Scientist: A tryptophan sits in a loop of our target, a phage RecA-dependent nuclease from Burkholderiales, next to a run of helical residues. We have a 93-residue minibinder for that site.

The target sequence is: MTRAESAYLGKVARLGCACCQLLGVGEEDTPVEIHHIREGQGMAQRAPHWLAVPLCVPCHRGDRGVHGDRSILRQLKCTELELLSWVISRTQS

The starting binder is: NFKKAEKEINKIFDKILEVIEEGYDEKKMDKLFKELENVVHNYDLSEQELKQVMLMVSEFAIMNLGVGSDFTNKILKLQAVIIKKIKEKKAQQ

In silico complex, binder last:
Amino acid sequence: MTRAESAYLGKVARLGCACCQLLGVGEEDTPVEIHHIREGQGMAQRAPHWLAVPLCVPCHRGDRGVHGDRSILRQLKCTELELLSWVISRTQS
Amino acid sequence: NFKKAEKEINKIFDKILEVIEEGYDEKKMDKLFKELENVVHNYDLSEQELKQVMLMVSEFAIMNLGVGSDFTNKILKLQAVIIKKIKEKKAQQ
């Protein structure tokens, strides 16, 4: 939405798919979609657009993806919040 | 209780920003990040409230990505503490 948010999300998108990289099969600069974190988003606060993680189409919208049955997260033994922590660690490079 | 924790966290964030502006001091930052951990441990926050705290910390980190590696490492450590607490609260249900 804002210029700063857009610039940050561009940086996030270049990281490649978070899930594929945690599985050991992903690379940077591969095609991704931006998944805005839904975990922790409740009635109390509206999060800015930059609370997001990069996911390829299968991991984002595929049958096993975060919008599907979410088995990709169970396979990784992680939550969306842990993916967010991964993004933060990678954006410091 | 969450509103009080949120207010205290934001006050500590302001102090962290002051240290960054004065010239980054690892000893002062270590003390301030320990204060943040204490808020996480001392307030009886629900699973959802802890997730909201995680988003607050993540947003703060993203807004301050250029500070340096010590700051990022402290952020990641705090995020790990919060995630562990979330998992403990989930297991109590």

How do they meet?

Colleague: The binder's third helix lies across the target's loop residues Glu39 to Gln41, Trp50 and Leu51, and its helical Tyr8, Leu81, Leu84 and Ile88. The fourth helix follows the target from Glu82 to Gln92. All structures and binding effects here are computed rather than measured, so they may be mistaken.

Scientist: The first trial makes M63Q and K87M. The binder's Met63 rests on the target's Trp50, and its Lys87 forms a salt bridge with Glu82. Keep or toss, binding-wise?

Colleague: Toss; predicted binding worsens sharply. Gln63 only grazes Trp50, and Met87 trades the salt bridge for a faint touch on target Thr79. A polar amide may cover the indole ring poorly, but either change could be responsible.

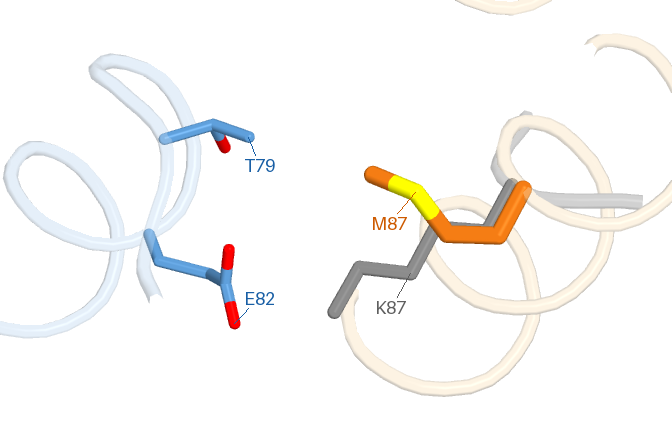
K87M near target Thr79 and Glu82, with the old side chain gray, the new one orange and target residues blue. Dashes in these pictures mark polar contacts in a single prediction; the discussion ignores those that don't recur across predictions.

Scientist: Ile83, on the binder's fourth helix, leans against target Glu82. What happens to binding with I83L?

Colleague: It is predicted to stay level, so the start remains the running best. Leu83 touches both Glu82 and Leu81. These similarly sized hydrophobic side chains seem interchangeable here.

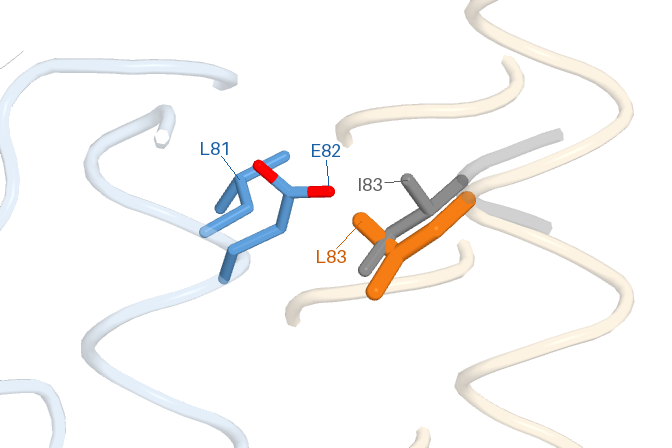
I83L with target Leu81 and Glu82.

Scientist: On the third helix, Ser58 contacts target Leu84, and Ile62 sits against Tyr8, Trp50 and Ile88. If S58G and I62V were made, would binding suffer?

Colleague: Yes, it is expected to suffer, so neither is kept. Gly58 merely brushes Leu51, Leu84 and Ile88, while Val62 holds Tyr8 and Trp50 but loses Ile88. Shrinking both probably leaves this hydrophobic patch underfilled, and glycine can also destabilize a helix.

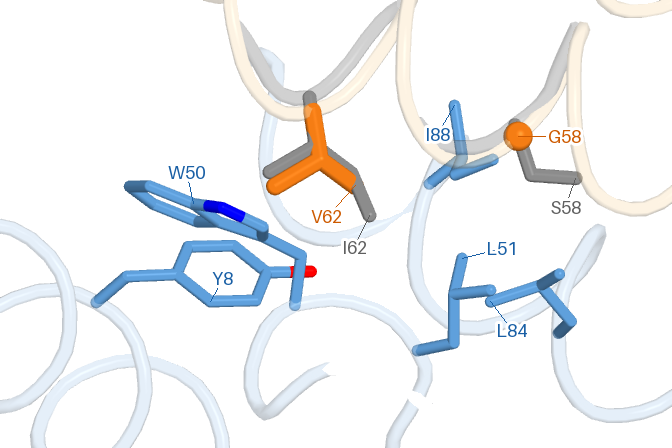
I62V and S58G with target Tyr8, Trp50, Leu51, Leu84 and Ile88.

Scientist: Take that same Ile62, among Tyr8, Trp50 and Ile88. True or false: the I62W variant binds less tightly than the running best.

Colleague: True, far less tightly by prediction, and it is dropped. The complex has no reliable modelled arrangement, so new contacts can't be read. An indole may simply be too large for that space.

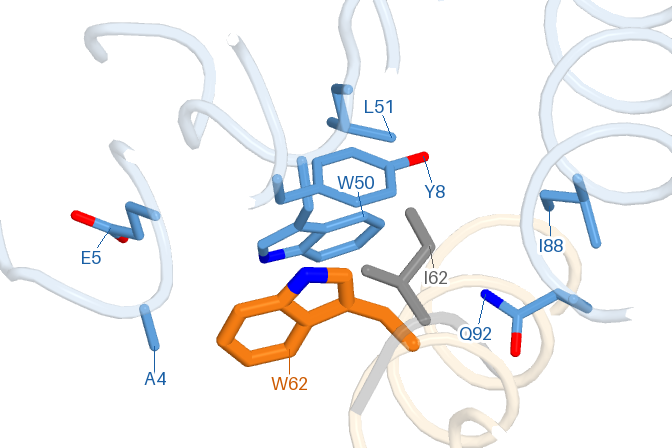
I62W with target residues including Tyr8, Trp50 and Ile88.

Scientist: Binder Glu6, on the first helix, has no lasting target contact, and Leu55, on the third, covers target Gly40, Gln41 and Leu51. E6Y with L55S: keep or toss?

Colleague: Either, as predicted binding is unaffected; the running best stays. Tyr6 reaches target Ala44, while Ser55 hydrogen-bonds to the Gly40 backbone and touches Gln45. Binder Phe2 and Gln52 also engage that loop. These gains may offset the leucine's lost packing.

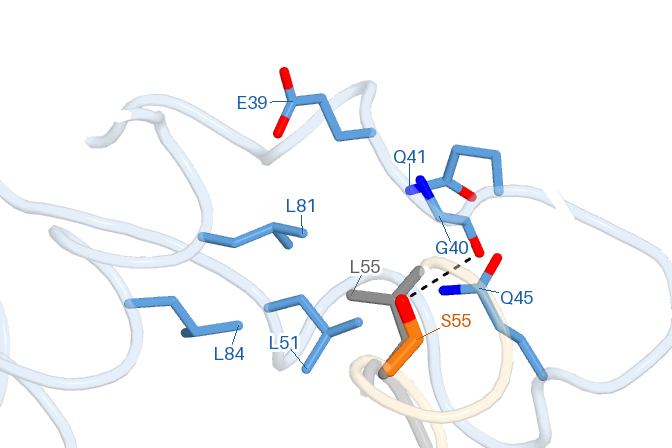
L55S with target residues including Gly40, Gln41, Gln45 and Leu51.

Scientist: What happens when the binder carries S58I and K87H, replacing the serine on target Leu84 and the lysine paired with Glu82?

Colleague: Predicted binding deteriorates badly, and both are discarded. No dependable docking emerges. A branched isoleucine could crowd the space where serine fits, though the histidine's share is unknown.

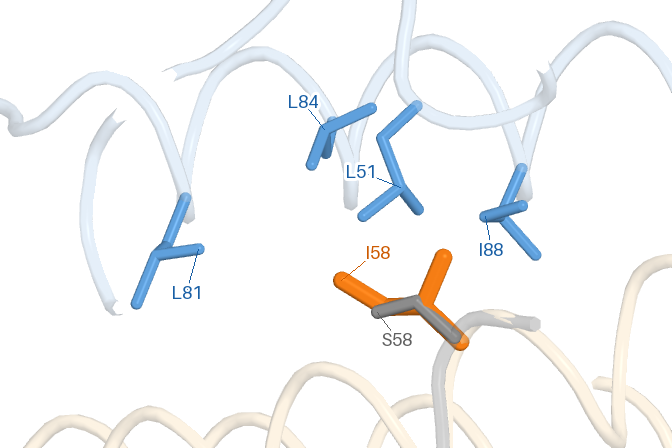
S58I with target Leu51, Leu81, Leu84 and Ile88.

Scientist: Leu65, on the binder's third helix, lies against target Tyr8 and Gln92. Would binding suffer with L65F?

Colleague: Yes, it is predicted to suffer, so leucine stays. Phe65 contacts Lys11, Thr91 and Gln92 but leaves Tyr8. The rigid ring perhaps cannot settle against the tyrosine as leucine does.

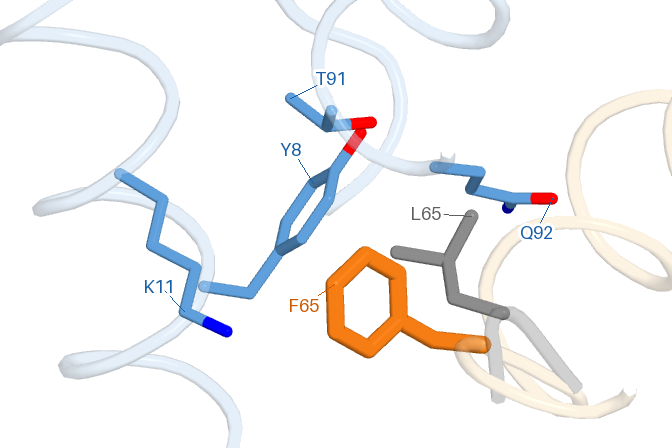
L65F with target Tyr8, Lys11, Thr91 and Gln92.

Scientist: Also on that helix, Met54 touches target Leu81, and Glu59 touches Pro48. True or false: with M54L and E59W, the binder holds less tightly than the running best.

Colleague: True, the computed loss is large, and the pair is set aside. The binder's placement becomes too uncertain to describe. Tryptophan might crowd the loop, or leucine might fit poorly against Leu81; this trial cannot separate them.

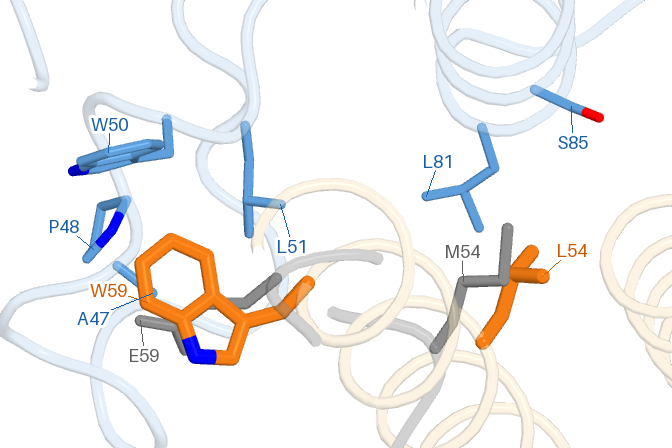
E59W and M54L with target residues including Pro48, Trp50 and Leu81.

Scientist: Back to the binder's Lys87 and its salt bridge with Glu82. K87Q alone: keep or toss?

Colleague: Either. Modelled binding is unaffected, and we stay with lysine. Gln87 makes no persistent target contact, so the bridge seems dispensable, perhaps because water competes for it. That raises suspicion of M63Q and S58I in the earlier pairs, although methionine or histidine at 87 could have costs of its own.

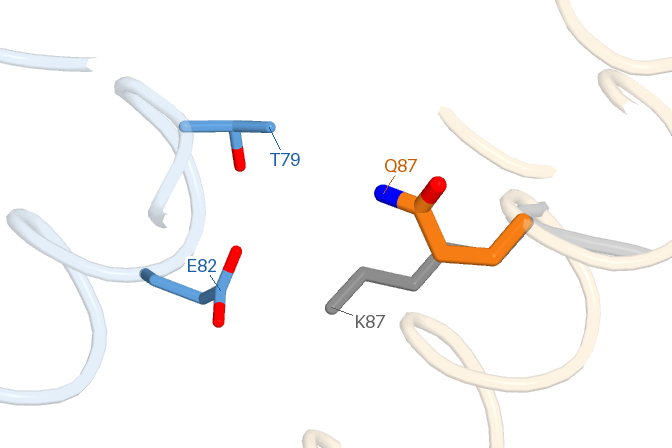
K87Q with target Thr79 and Glu82.

Scientist: What happens with M54Q and L65Q, where binder Met54 meets Leu81 and Leu65 meets Tyr8 and Gln92?

Colleague: Binding is expected to deteriorate, so neither goes forward. Both glutamines keep those contacts, and Gln65 adds a hydrogen bond to target Lys11. Setting amides against hydrophobic surface probably costs more in lost hydration than that bond repays.

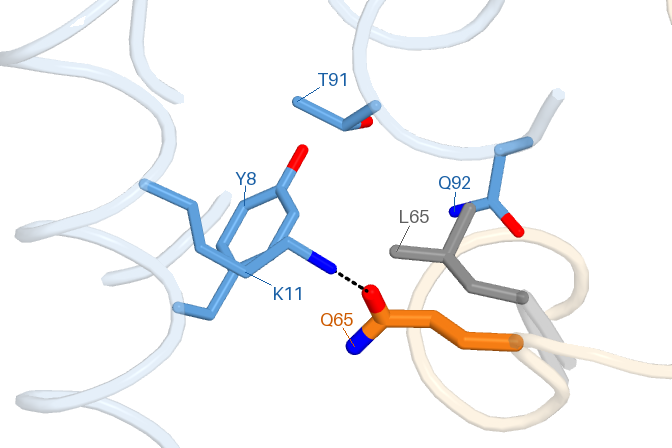
L65Q with target Tyr8, Lys11, Thr91 and Gln92.

Scientist: Binder Leu55 covers Gly40, Gln41 and Leu51, and Leu76, on the fourth helix, touches target Ser89. If L55F and L76F were made, would binding suffer?

Colleague: No, it is predicted to hold steady, leaving the running best in place. Phe55 lies against Glu39 and Leu51, and Phe76 against Ser85. Nearby, binder Glu59 gains a hydrogen bond to Trp50, while Lys51 loses Gly40 and Leu81. The rings seem to redistribute contacts without net benefit.

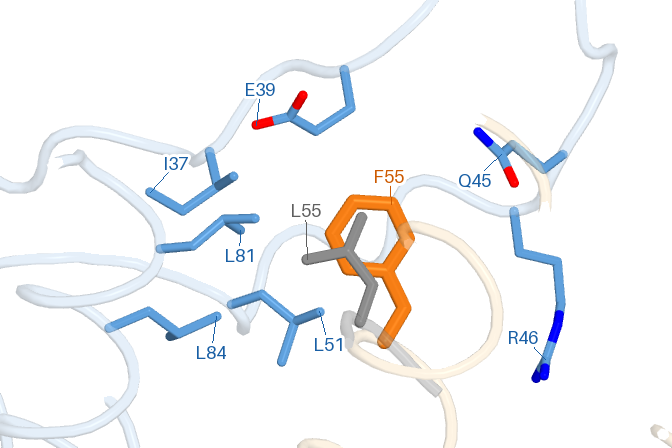
L55F with target residues including Glu39, Leu51 and Leu81.

Scientist: Thr72, on the binder's fourth helix, rests against target Gln92. True or false: the T72Y variant binds less tightly than the running best.

Colleague: True, much less tightly in the prediction, so threonine stays. Tyr72 still touches Gln92 and even hydrogen-bonds to it, so the contacts don't explain the drop. Its bulk may disturb how the helix sits.

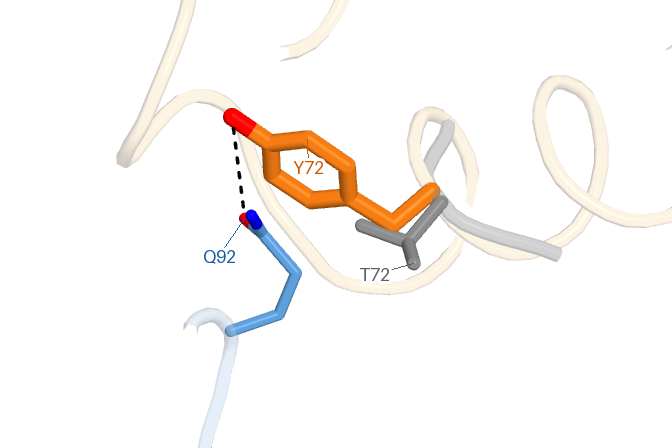
T72Y with target Gln92.

Scientist: Again the binder's Leu55, over Gly40, Gln41 and Leu51. L55Y: keep or toss?

Colleague: Either; computed binding is about the same, and it isn't adopted. Tyr55 contacts target Ile37 and Leu51, while binder Lys51 loses Leu81 and its salt bridge with Glu39. This loop seems to accommodate quite different side chains at 55.

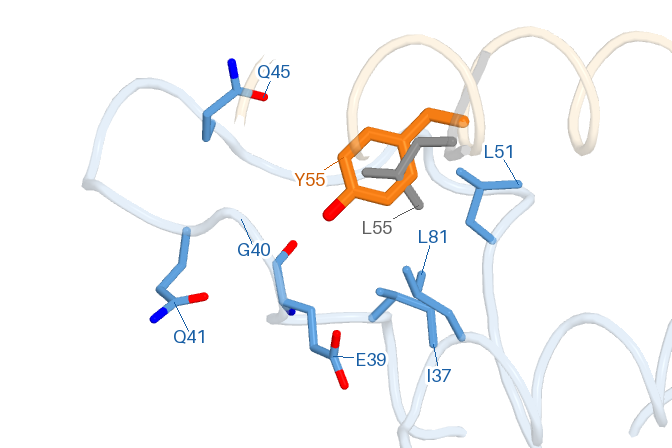
L55Y with target residues including Ile37, Glu39 and Leu51.

Scientist: Binder Glu59 sits against target Pro48. What happens to binding with E59L alone?

Colleague: It is predicted to improve, and this becomes the running best. Leu59 contacts Trp50 as well as Pro48. A moderately sized hydrophobic side chain probably suits those rings better than a carboxylate, which is costly to shield from water.

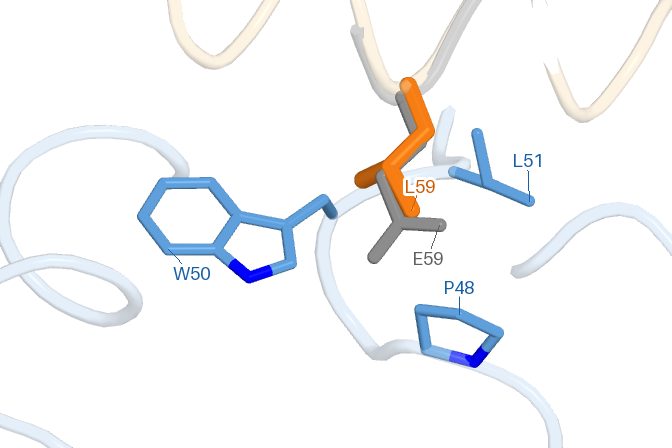
E59L with target Pro48, Trp50 and Leu51.

Scientist: Phe13, on the binder's first helix, has no regular contact with the target. Would binding suffer with F13Y?

Colleague: No, it is expected to hold steady, so the running best still carries only E59L. Tyr13 also stays clear of the target, which is probably why its hydroxyl matters little.

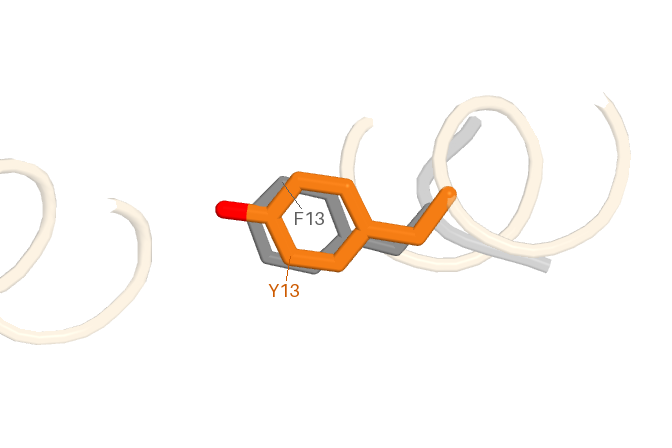
F13Y, with no target residue near enough to be drawn.

Scientist: On the binder's third helix, Lys51 touches Gly40 and Leu81 and pairs with Glu39. On the fourth, Gln79 hydrogen-bonds to Ser85. True or false: adding K51R and Q79M loosens binding.

Colleague: True, predicted binding falls steeply, and both are rejected. Arg51 retains only Leu81. Met79 lies on Ser85 and Ile88 but loses the hydrogen bond. Since the Glu39 bridge vanished harmlessly with L55Y, I suspect the methionine, without being able to isolate it.

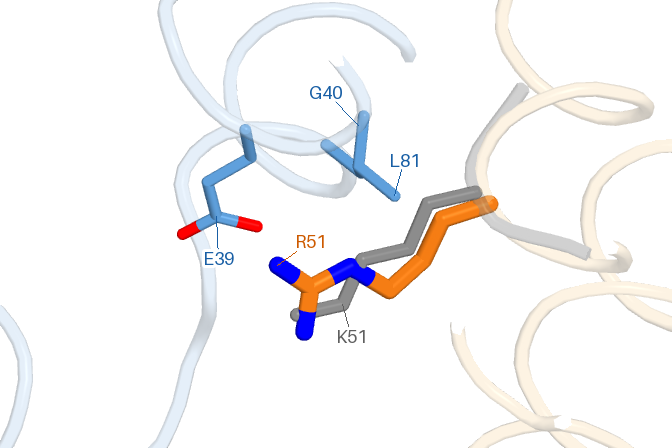
K51R with target Glu39, Gly40 and Leu81.

Scientist: Now F13Y with M54F. Binder Phe13 is away from the target, and Met54 rests on Leu81. Keep or toss?

Colleague: Keep; predicted binding improves, and both join E59L in the running best. Tyr13 still makes no contact and was neutral alone, so Phe54 probably earns the credit. It has the same partner, Leu81, but its broad ring may cover that leucine better. Binder Leu76 gains Ser85, while Ile62 slips off Ile88.

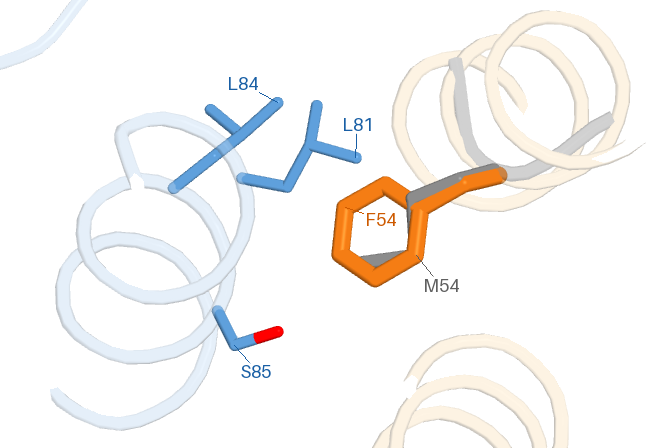
M54F with target Leu81, Leu84 and Ser85.

Scientist: Binder Leu76 now spans Ser85, Ile88 and Ser89, and Gln79 still hydrogen-bonds to Ser85. What happens with L76F and Q79M?

Colleague: Computed binding deteriorates greatly, so neither is kept. Phe76 shifts to Ile88, Ser89 and Gln92, Met79 touches Ser85 without bonding, and binder Thr72 loses a hydrogen bond to Gln92. L76F was tolerated in an earlier pair, whereas both pairs containing Q79M fared badly. That points to the glutamine, though it was never changed alone.

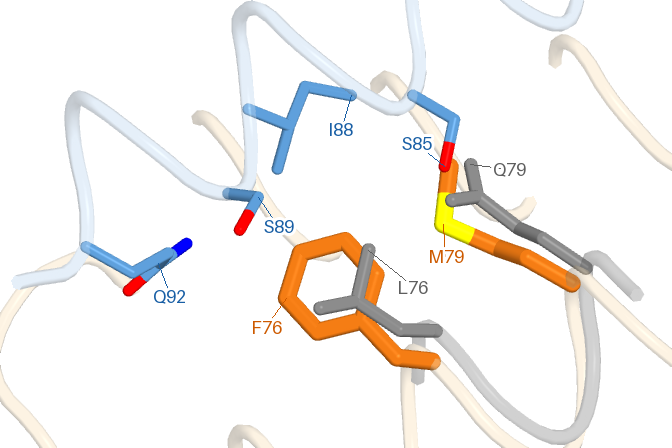
L76F and Q79M with target Ser85, Ile88, Ser89 and Gln92.

Scientist: Which design comes out best overall?

Colleague: The one with F13Y, M54F and E59L. It is predicted to bind far better than the start, with a confidently modelled interface.

Its sequence is: NFKKAEKEINKIYDKILEVIEEGYDEKKMDKLFKELENVVHNYDLSEQELKQVFLMVSLFAIMNLGVGSDFTNKILKLQAVIIKKIKEKKAQQ

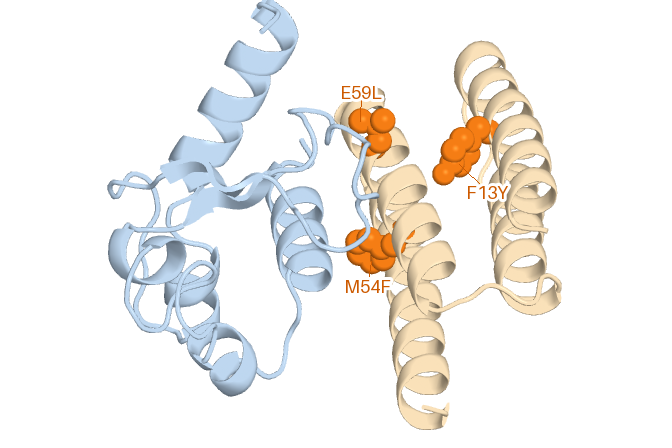
The whole final complex, with the target pale blue, the binder pale orange and side chains that differ from the start as orange spheres.

Scientist: So what does this target want from a binder?

Colleague: The predictions favor a well-fitted hydrophobic face on the third helix: phenylalanine at 54 against target Leu81, leucine at 59 and methionine at 63 on Trp50, isoleucine at 62 against Tyr8 and Trp50, and leucine at 65 beside Tyr8. Small serine at 58 appears to suit Leu84. On the fourth helix, they favor Thr72 and Gln79 hydrogen-bonding to the target's Gln92 and Ser85, with Leu76 packed between. The preferences at 58, 63 and 79 are less certain, since they rest on paired changes.

Binder positions 55, 83 and 87 allow some variation, and neither salt bridge looks essential. The predictions argue against large aromatics at 62, 65 and 72 and, more tentatively, against putting polar amides on the hydrophobic face or giving up the hydrogen bond to Ser85.